Interviewer: The target is the toxin HicA from Eubacteriales: MSTFIKFLLRLCRGPISNDISFDDMSRFLKSIGCSMRKKSGGSHRHFKHPDYEKTITLMENTAIRRYQINDVRELLEHLDMCPEEEE

The starting antibody Fv, numbered sequentially along each chain, is: VH: EVQLVESGGGLVQPGGSLRLSCAASGFDFWYTAMHWVRQAPGKGLEWVASILVIIGITYYADSVKGRFTISADTSKNTAYLQMNSLRAEDTAVYYCARGNRNRGPPSSRMFHYWGQGTLVTVSS VL: DIQMTQSPSSLSASVGDRVTITCRASQSIYEYLAWYQQKPGKAPKLLIYSADTLQSGVPSRFSGSRSGTDFTLTISSLQPEDFATYYCQQYKRRRYTFGQGTKVEIK

Co-folded model of the target and the binder:
Amino acid sequence: MSTFIKFLLRLCRGPISNDISFDDMSRFLKSIGCSMRKKSGGSHRHFKHPDYEKTITLMENTAIRRYQINDVRELLEHLDMCPEEEE
Amino acid sequence: EVQLVESGGGLVQPGGSLRLSCAASGFDFWYTAMHWVRQAPGKGLEWVASILVIIGITYYADSVKGRFTISADTSKNTAYLQMNSLRAEDTAVYYCARGNRNRGPPSSRMFHYWGQGTLVTVSS
Amino acid sequence: DIQMTQSPSSLSASVGDRVTITCRASQSIYEYLAWYQQKPGKAPKLLIYSADTLQSGVPSRFSGSRSGTDFTLTISSLQPEDFATYYCQQYKRRRYTFGQGTKVEIK
Repeated sequence: MSTFIKFLLRLCRGPISNDISFDDMSRFLKSIGCSMRKKSGGSHRHFKHPDYEKTITLMENTAIRRYQINDVRELLEHLDMCPEEEE
Repeated sequence: EVQLVESGGGLVQPGGSLRLSCAASGFDFWYTAMHWVRQAPGKGLEWVASILVIIGITYYADSVKGRFTISADTSKNTAYLQMNSLRAEDTAVYYCARGNRNRGPPSSRMFHYWGQGTLVTVSS
Repeated sequence: DIQMTQSPSSLSASVGDRVTITCRASQSIYEYLAWYQQKPGKAPKLLIYSADTLQSGVPSRFSGSRSGTDFTLTISSLQPEDFATYYCQQYKRRRYTFGQGTKVEIK
């Protein structure tokens, strides 16, 4: 099972954890088709997916918070990328 | 625009095998779930199988589990249904379907786009 | 698996009649229910999703409602082009299930 798929499954189903870094999440979001924009004068990073109307906002150099994980989970559900928890 | 075109249907004897194809265009196949739904002559709709294309996780109706295999080839934007050990009760029009990804959940799961269907007849 | 019990199996109605079709889920599916219309020889067409949200391009005479696990499709004034078979479908679980269908015949 690839590192990408393990990360995806963790975001879809896993317990909310505090050990997901900005770099790991940023890499993941780009790999599923998001583009990132940096506004001047801050640590905010805005991720857009062409098939999703909401923007995912993360803070560079900080751990990803619970609400941000939920925002990404919502994107993944929107894209129909999350399996059910059935084995 | 989204288009789904099934092919591969035909006449096959019981115990035989057949592979259906669903060629997709107008969307990024890699980010989607694909579905097969069948309809026996004069009968209702029956979901058969689904695949979450990017992760390869599959779901099957009990009536086909162990006999049918759904797969996808992202380089060809095509989903497949491999049907083995065919029975007379598998005779149906087989549709492929996809949700509407541009809507939010849960609407991305329901079947907005459908192909025209391909007929499979299992008869001795 | 979630069973969808649809009624009636068929009905006959006149143009202009109000038509009601019901679907009951064997367990809670929240609002994750779709209604489809299928005309002979054609693929199904999505009418309603999320129990009560009308799909774009579908006439406003169609509506959906939910009460617990009971779901209703209503056609407020039946038109000749509404001759078709209608199916409900739950999508709360990825092992999707359909109702058995309701054939609507125009008198």

Designer: All structures and binding effects here are computed estimates, untested by experiment.

Interviewer: Heavy-chain I54 rests against target F4 and M81, and heavy-chain P105 against target E77 and H78. Is the I54V plus P105I variant predicted to be the better binder?

Designer: Yes, predicted better, and it becomes the current lead. Valine keeps only the F4 contact, while the isoleucine's backbone hydrogen-bonds to H78. Heavy-chain R103 reaches target D51, though heavy-chain Y31 loses two hydrogen bonds. Replacing proline frees a backbone NH, which may help, but neither mutation is tested alone.

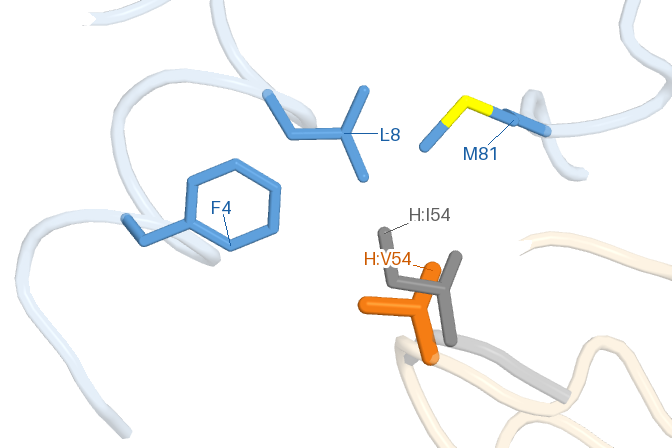
Heavy-chain I54V, with the old side chain gray, the new one orange, and target F4, L8 and M81 blue. Each close-up shows one of several predicted models, with close polar atoms joined by dashes; the text goes by what most predictions agree on, which may be fewer bonds.

Interviewer: Heavy-chain Y59 hydrogen-bonds to target E84's backbone and touches E87. If we make Y59F, do we lose predicted affinity?

Designer: Yes, it falls. The ring still meets E87, but the hydrogen bond disappears with the hydroxyl, a likely cause. Light-chain R93 also loses its salt bridge to target E84.

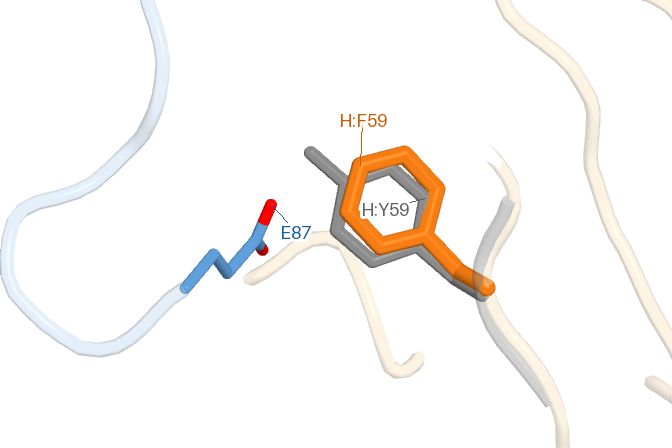
Heavy-chain Y59F beside target E87.

Interviewer: Heavy-chain L52 lies against target P83. How would L52F change engagement?

Designer: Modeled engagement is about unchanged, so leucine stays. Phenylalanine only grazes target D80, while heavy-chain V54 trades target F4 for I32 and M81. Gains and losses may cancel.

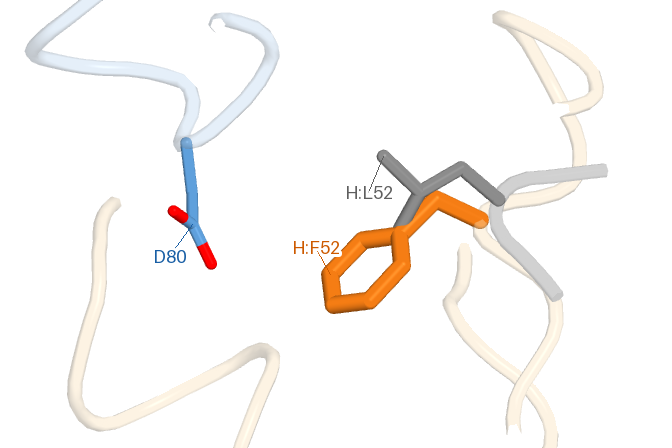
Heavy-chain L52F near target D80.

Interviewer: Heavy-chain Y59 and S108 hydrogen-bond to the target backbone at E84 and H78, respectively. Is Y59R with S108I expected to bind more tightly than the current lead?

Designer: No, predicted binding is far weaker. No reliable pose emerges, so blaming the loss of both hydroxyls is only a guess.

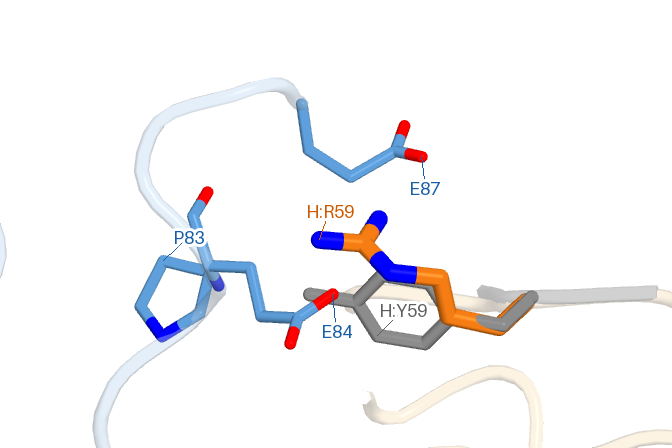
Heavy-chain Y59R overlaid on the earlier pose, with target P83, E84 and E87.

Interviewer: Heavy-chain R101 forms a salt bridge with target D51. Is R101I predicted to be better when paired with heavy-chain S108L, which replaces that same serine?

Designer: No, predicted far worse, with no dependable placement on the target. Swapping two polar partners for greasy side chains probably suits this acidic surface poorly.

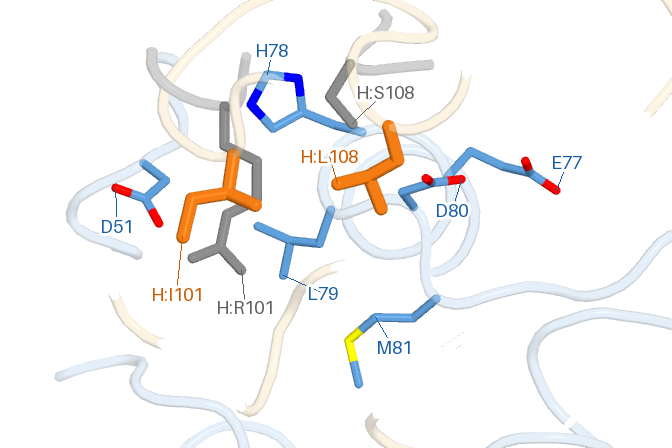
Heavy-chain R101I and S108L overlaid on the earlier pose, with target D51, H78 and D80.

Interviewer: Heavy-chain Y31 skims target I32, L79 and M81, and heavy-chain A33 just reaches target D80. Do Y31H and A33E cost affinity?

Designer: Yes, computed affinity falls. Histidine makes only faint contact with target I32 and H49, and heavy-chain V54 leaves target F4. The glutamate sits near D80, suggesting repulsion between negative charges.

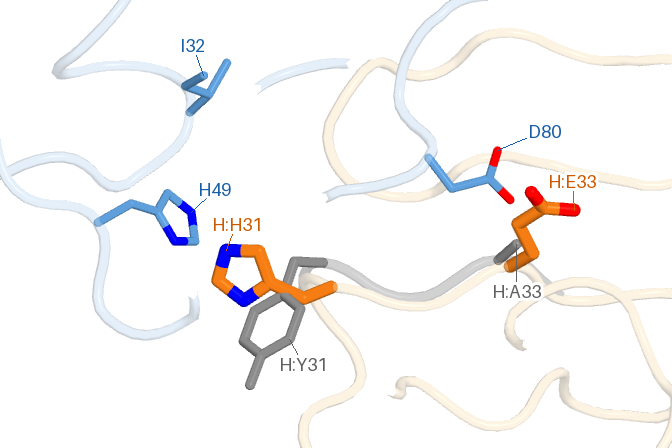
Heavy-chain Y31H and A33E with target I32, H49 and D80.

Interviewer: Heavy-chain I57 touches target P83, and heavy-chain R101 pairs with target D51. How would I57P with R101G change engagement?

Designer: It weakens predicted engagement. Proline retains P83, but glycine has no stable contact and the binder shifts. New contacts elsewhere in heavy-chain CDR3 apparently cannot make up for the lost salt bridge, though proline may share the blame.

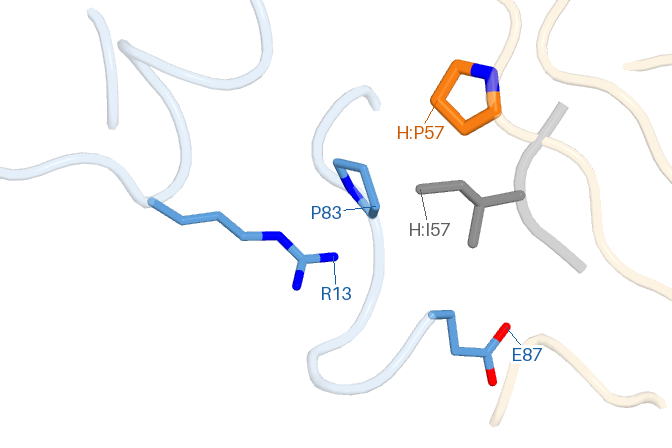
Heavy-chain I57P with target R13, P83 and E87.

Interviewer: Heavy-chain R103 lies along target P50, D51 and Y52. Light-chain R94 salt-bridges target D80 and hydrogen-bonds to C82 and E84. Is R103P with R94H expected to bind more tightly?

Designer: No, modeled binding is weaker. Proline gains a backbone-to-backbone hydrogen bond with target E53, and histidine hydrogen-bonds to D80 and E84. However, target D80 loses its salt bridges to both light-chain R94 and heavy-chain R109, which may outweigh those gains.

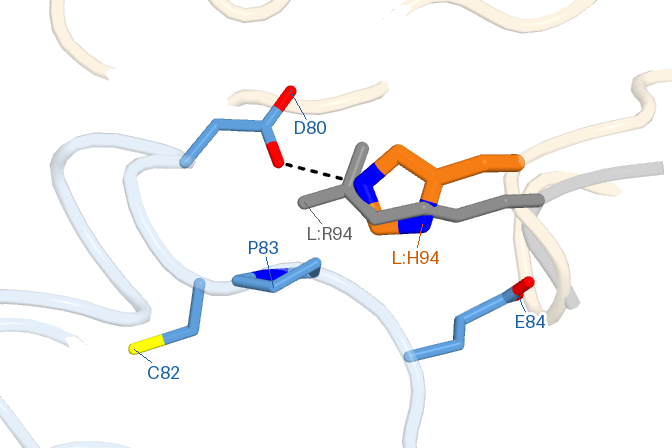
Light-chain R94H with target D80, C82, P83 and E84.

Interviewer: Heavy-chain I57 contacts target P83, and heavy-chain I105 bonds through its backbone to target H78. Is I57D with I105S predicted to be better?

Designer: No, predicted comparable, so neither is kept. Aspartate only brushes P83, while heavy-chain Y59 gains packing against target E84. Serine preserves the H78 bond, suggesting that the backbone matters more than the side chain there.

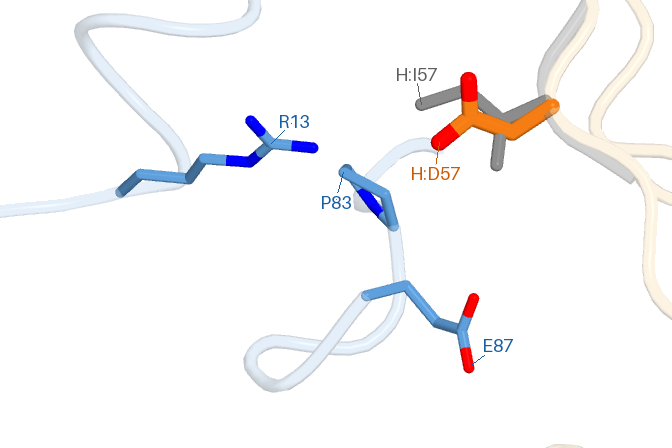
Heavy-chain I57D with target R13, P83 and E87.

Interviewer: Back to heavy-chain R103, alongside target P50 through Y52. If we make R103P alone, do we lose affinity?

Designer: No, we gain predicted affinity, and this becomes the current lead. Proline nestles against target D51 and Y52 and again bonds backbone to backbone with E53. Its ring may hold the loop in a suitable shape. This points to light-chain R94H as the liability in the earlier pair.

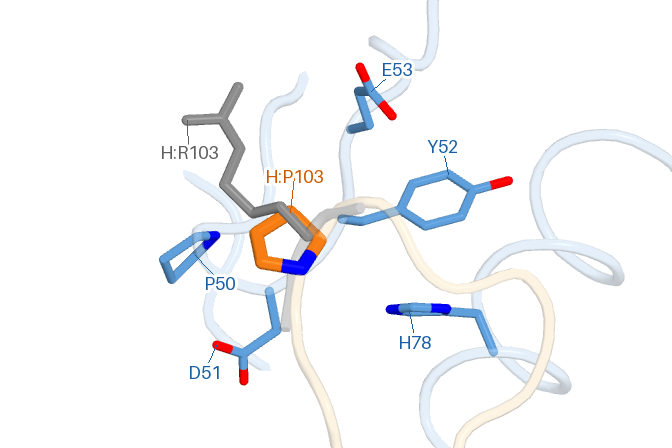
Heavy-chain R103P with target P50, D51, Y52 and E53.

Interviewer: Heavy-chain Y31 now hydrogen-bonds to target S31's backbone and touches I32, while heavy-chain L52 meets target P83. What would Y31L with L52I do to engagement?

Designer: It strengthens modeled engagement, and both join the current lead. The tyrosine's hydrogen bond goes, but each new residue keeps its packing partner and adds target M81. Heavy-chain R109 also gains a salt bridge to target E84. Better hydrophobic fit is plausible, with credit belonging to the pair.

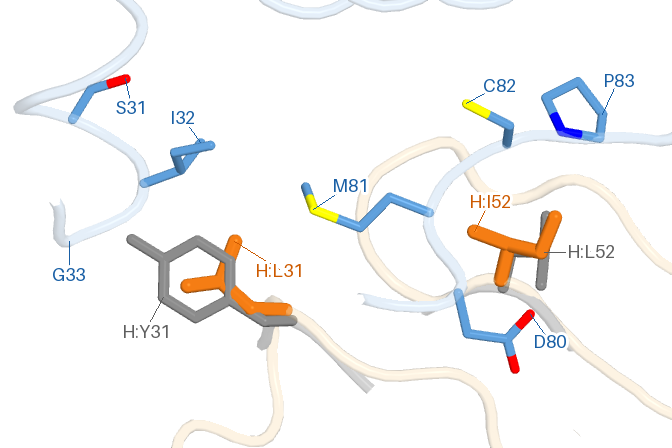
Heavy-chain Y31L and L52I with target S31, I32, M81 and P83.

Interviewer: Heavy-chain G104 hardly reaches target E53, and light-chain R94 still holds target D80, C82 and E84. Does G104R with R94H bind more tightly in the prediction?

Designer: Yes, predicted binding is tighter, and both carry forward. The new arginine lies against E53, while histidine packs and hydrogen-bonds with D80 and E84. The pose shifts, moving heavy-chain W30 from target F4 to I32 and G33, and heavy-chain L31 loses its packing. Arginine may suit the acidic neighborhood, although it shows no salt bridge.

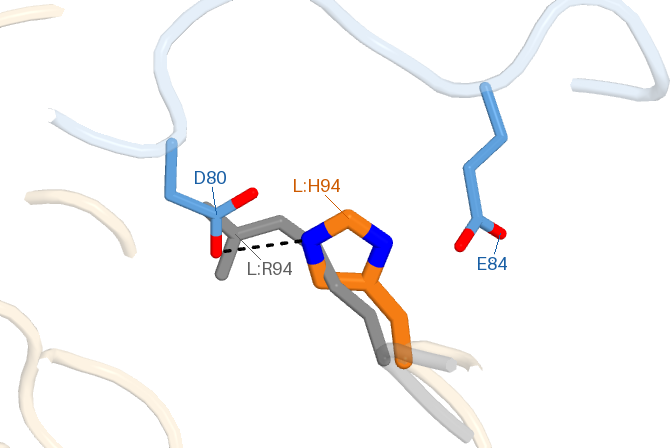
Light-chain R94H with target D80 and E84.

Interviewer: With heavy-chain R104 resting on target E53, is the reversion R104G predicted to be better?

Designer: No, predicted far worse. Glycine scarcely meets E53, the pose shifts, and heavy-chain W30 and L31 regain their earlier contacts. Since light-chain H94 remains, the arginine appears responsible for the preceding gain.

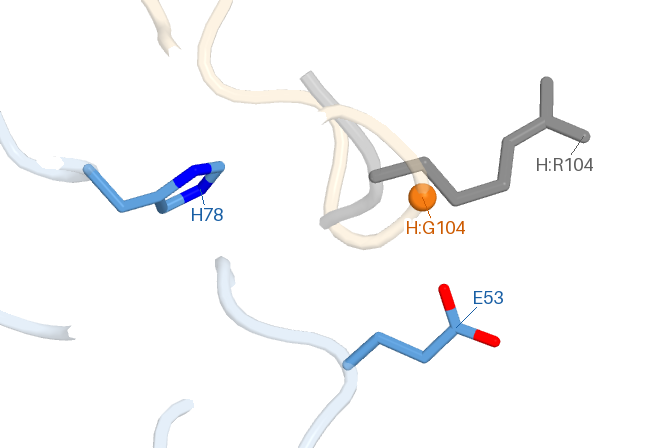
Heavy-chain R104G with target E53 and H78.

Interviewer: Heavy-chain V54 contacts target I32 and M81, and heavy-chain R109 salt-bridges target D80. If we make V54I and R109K, do we lose affinity?

Designer: Yes, computed affinity falls sharply. Isoleucine meets target F4 and M81. Lysine still touches D80 but bridges to target E77 instead, and heavy-chain R104 loses target E53. Even conservative swaps seem able to disturb this network, though their effects cannot be separated.

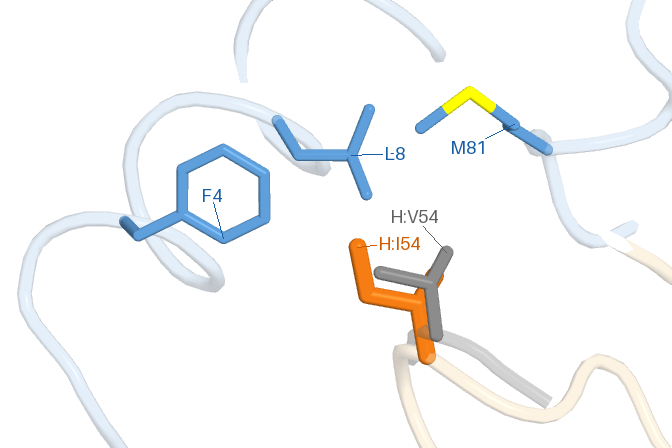
Heavy-chain V54I with target F4, L8 and M81.

Interviewer: Heavy-chain I57 sits on target P83, and heavy-chain N102's backbone bonds to target H78. How would I57F with N102D change engagement?

Designer: It greatly weakens predicted engagement. Phenylalanine keeps P83 and adds target L9, but heavy-chain I55 loses target F4 and M81. Aspartate loses the H78 bond and lies near target D51. Extra bulk, like charges or both could be responsible.

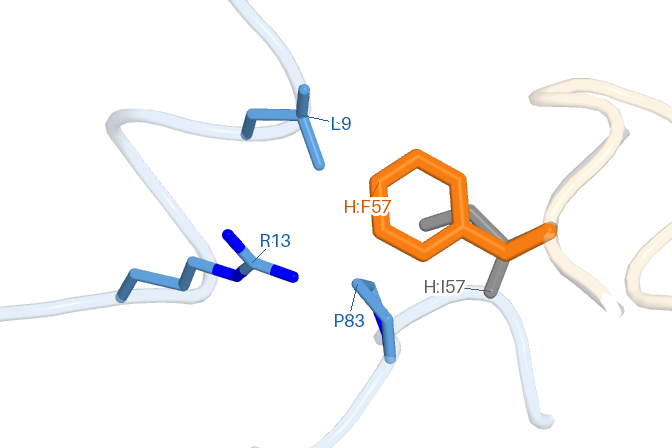
Heavy-chain I57F with target L9, R13 and P83.

Interviewer: Heavy-chain Y59 now only grazes target P83 and E84, while heavy-chain S108 hydrogen-bonds to target D80. Is Y59D with S108G expected to bind more tightly?

Designer: No, predicted binding is far weaker, and the pose is too uncertain to read contacts. Removing a hydroxyl partner for D80 and adding negative charge near E84 could both hurt.

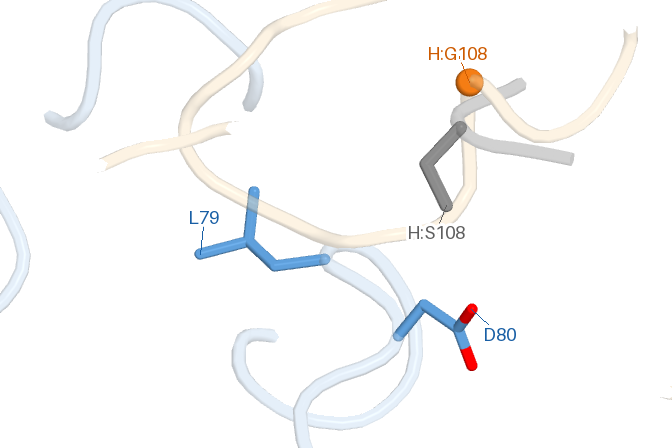
Heavy-chain S108G overlaid on the earlier pose, with target L79 and D80.

Interviewer: Heavy-chain W30 covers target I32 and G33. Is W30R predicted to be the better binder?

Designer: No, predicted comparable, so tryptophan stays. Arginine hydrogen-bonds to target S31's backbone, perhaps offsetting the lost packing.

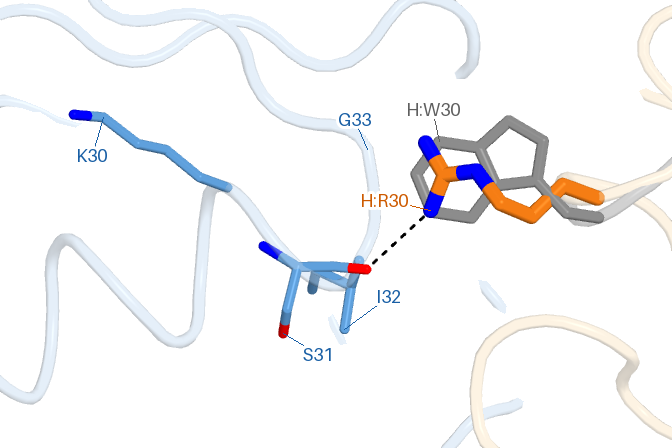
Heavy-chain W30R with target K30, S31, I32 and G33.

Interviewer: Which design comes out best overall?

Designer: The one carrying heavy-chain Y31L, L52I, I54V, R103P, G104R and P105I, plus light-chain R94H. It is predicted to bind far better than the start, with a confidently modeled interface. Its sequence is: VH: EVQLVESGGGLVQPGGSLRLSCAASGFDFWLTAMHWVRQAPGKGLEWVASIIVVIGITYYADSVKGRFTISADTSKNTAYLQMNSLRAEDTAVYYCARGNRNPRIPSSRMFHYWGQGTLVTVSS VL: DIQMTQSPSSLSASVGDRVTITCRASQSIYEYLAWYQQKPGKAPKLLIYSADTLQSGVPSRFSGSRSGTDFTLTISSLQPEDFATYYCQQYKRHRYTFGQGTKVEIK

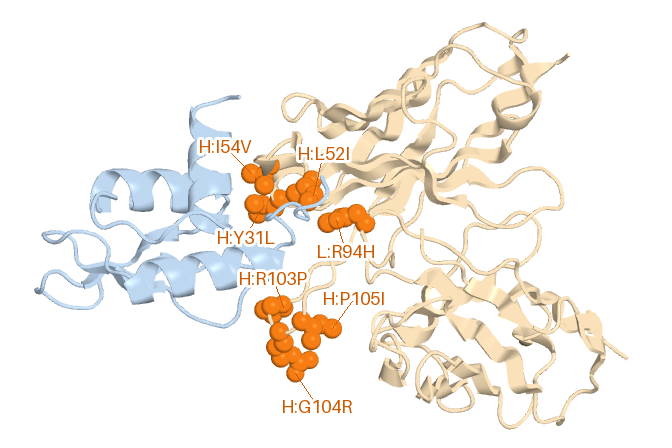
The whole final complex, with the target pale blue, the binder pale orange and side chains that differ from the start as orange spheres.

Interviewer: What does this target want from a binder?

Designer: The predictions favor positive and hydrogen-bonding side chains facing its acidic loops. On the heavy chain, that means R101 at target D51, R104 at target E53, and S108 and R109 at target D80. Heavy-chain P103 and N102 add backbone bonds to target E53 and H78, respectively. Heavy-chain P103 and R104 have the clearest support, because single mutations isolate them. Light-chain H94 contacts target D80 and E84 but shows no benefit of its own.

For the hydrophobic patch of target F4, L8, I32, M81 and P83, the predictions favor aliphatic heavy-chain V54, I55 and I57, with either tryptophan or arginine at heavy-chain position 30.

They disfavor adding acidic residues beside target D51 or D80, and removing the hydroxyl of heavy-chain Y59. Every variant replacing heavy-chain R101, S108 or R109 is also predicted worse, so those are best preserved, bearing in mind that each was only changed alongside another mutation.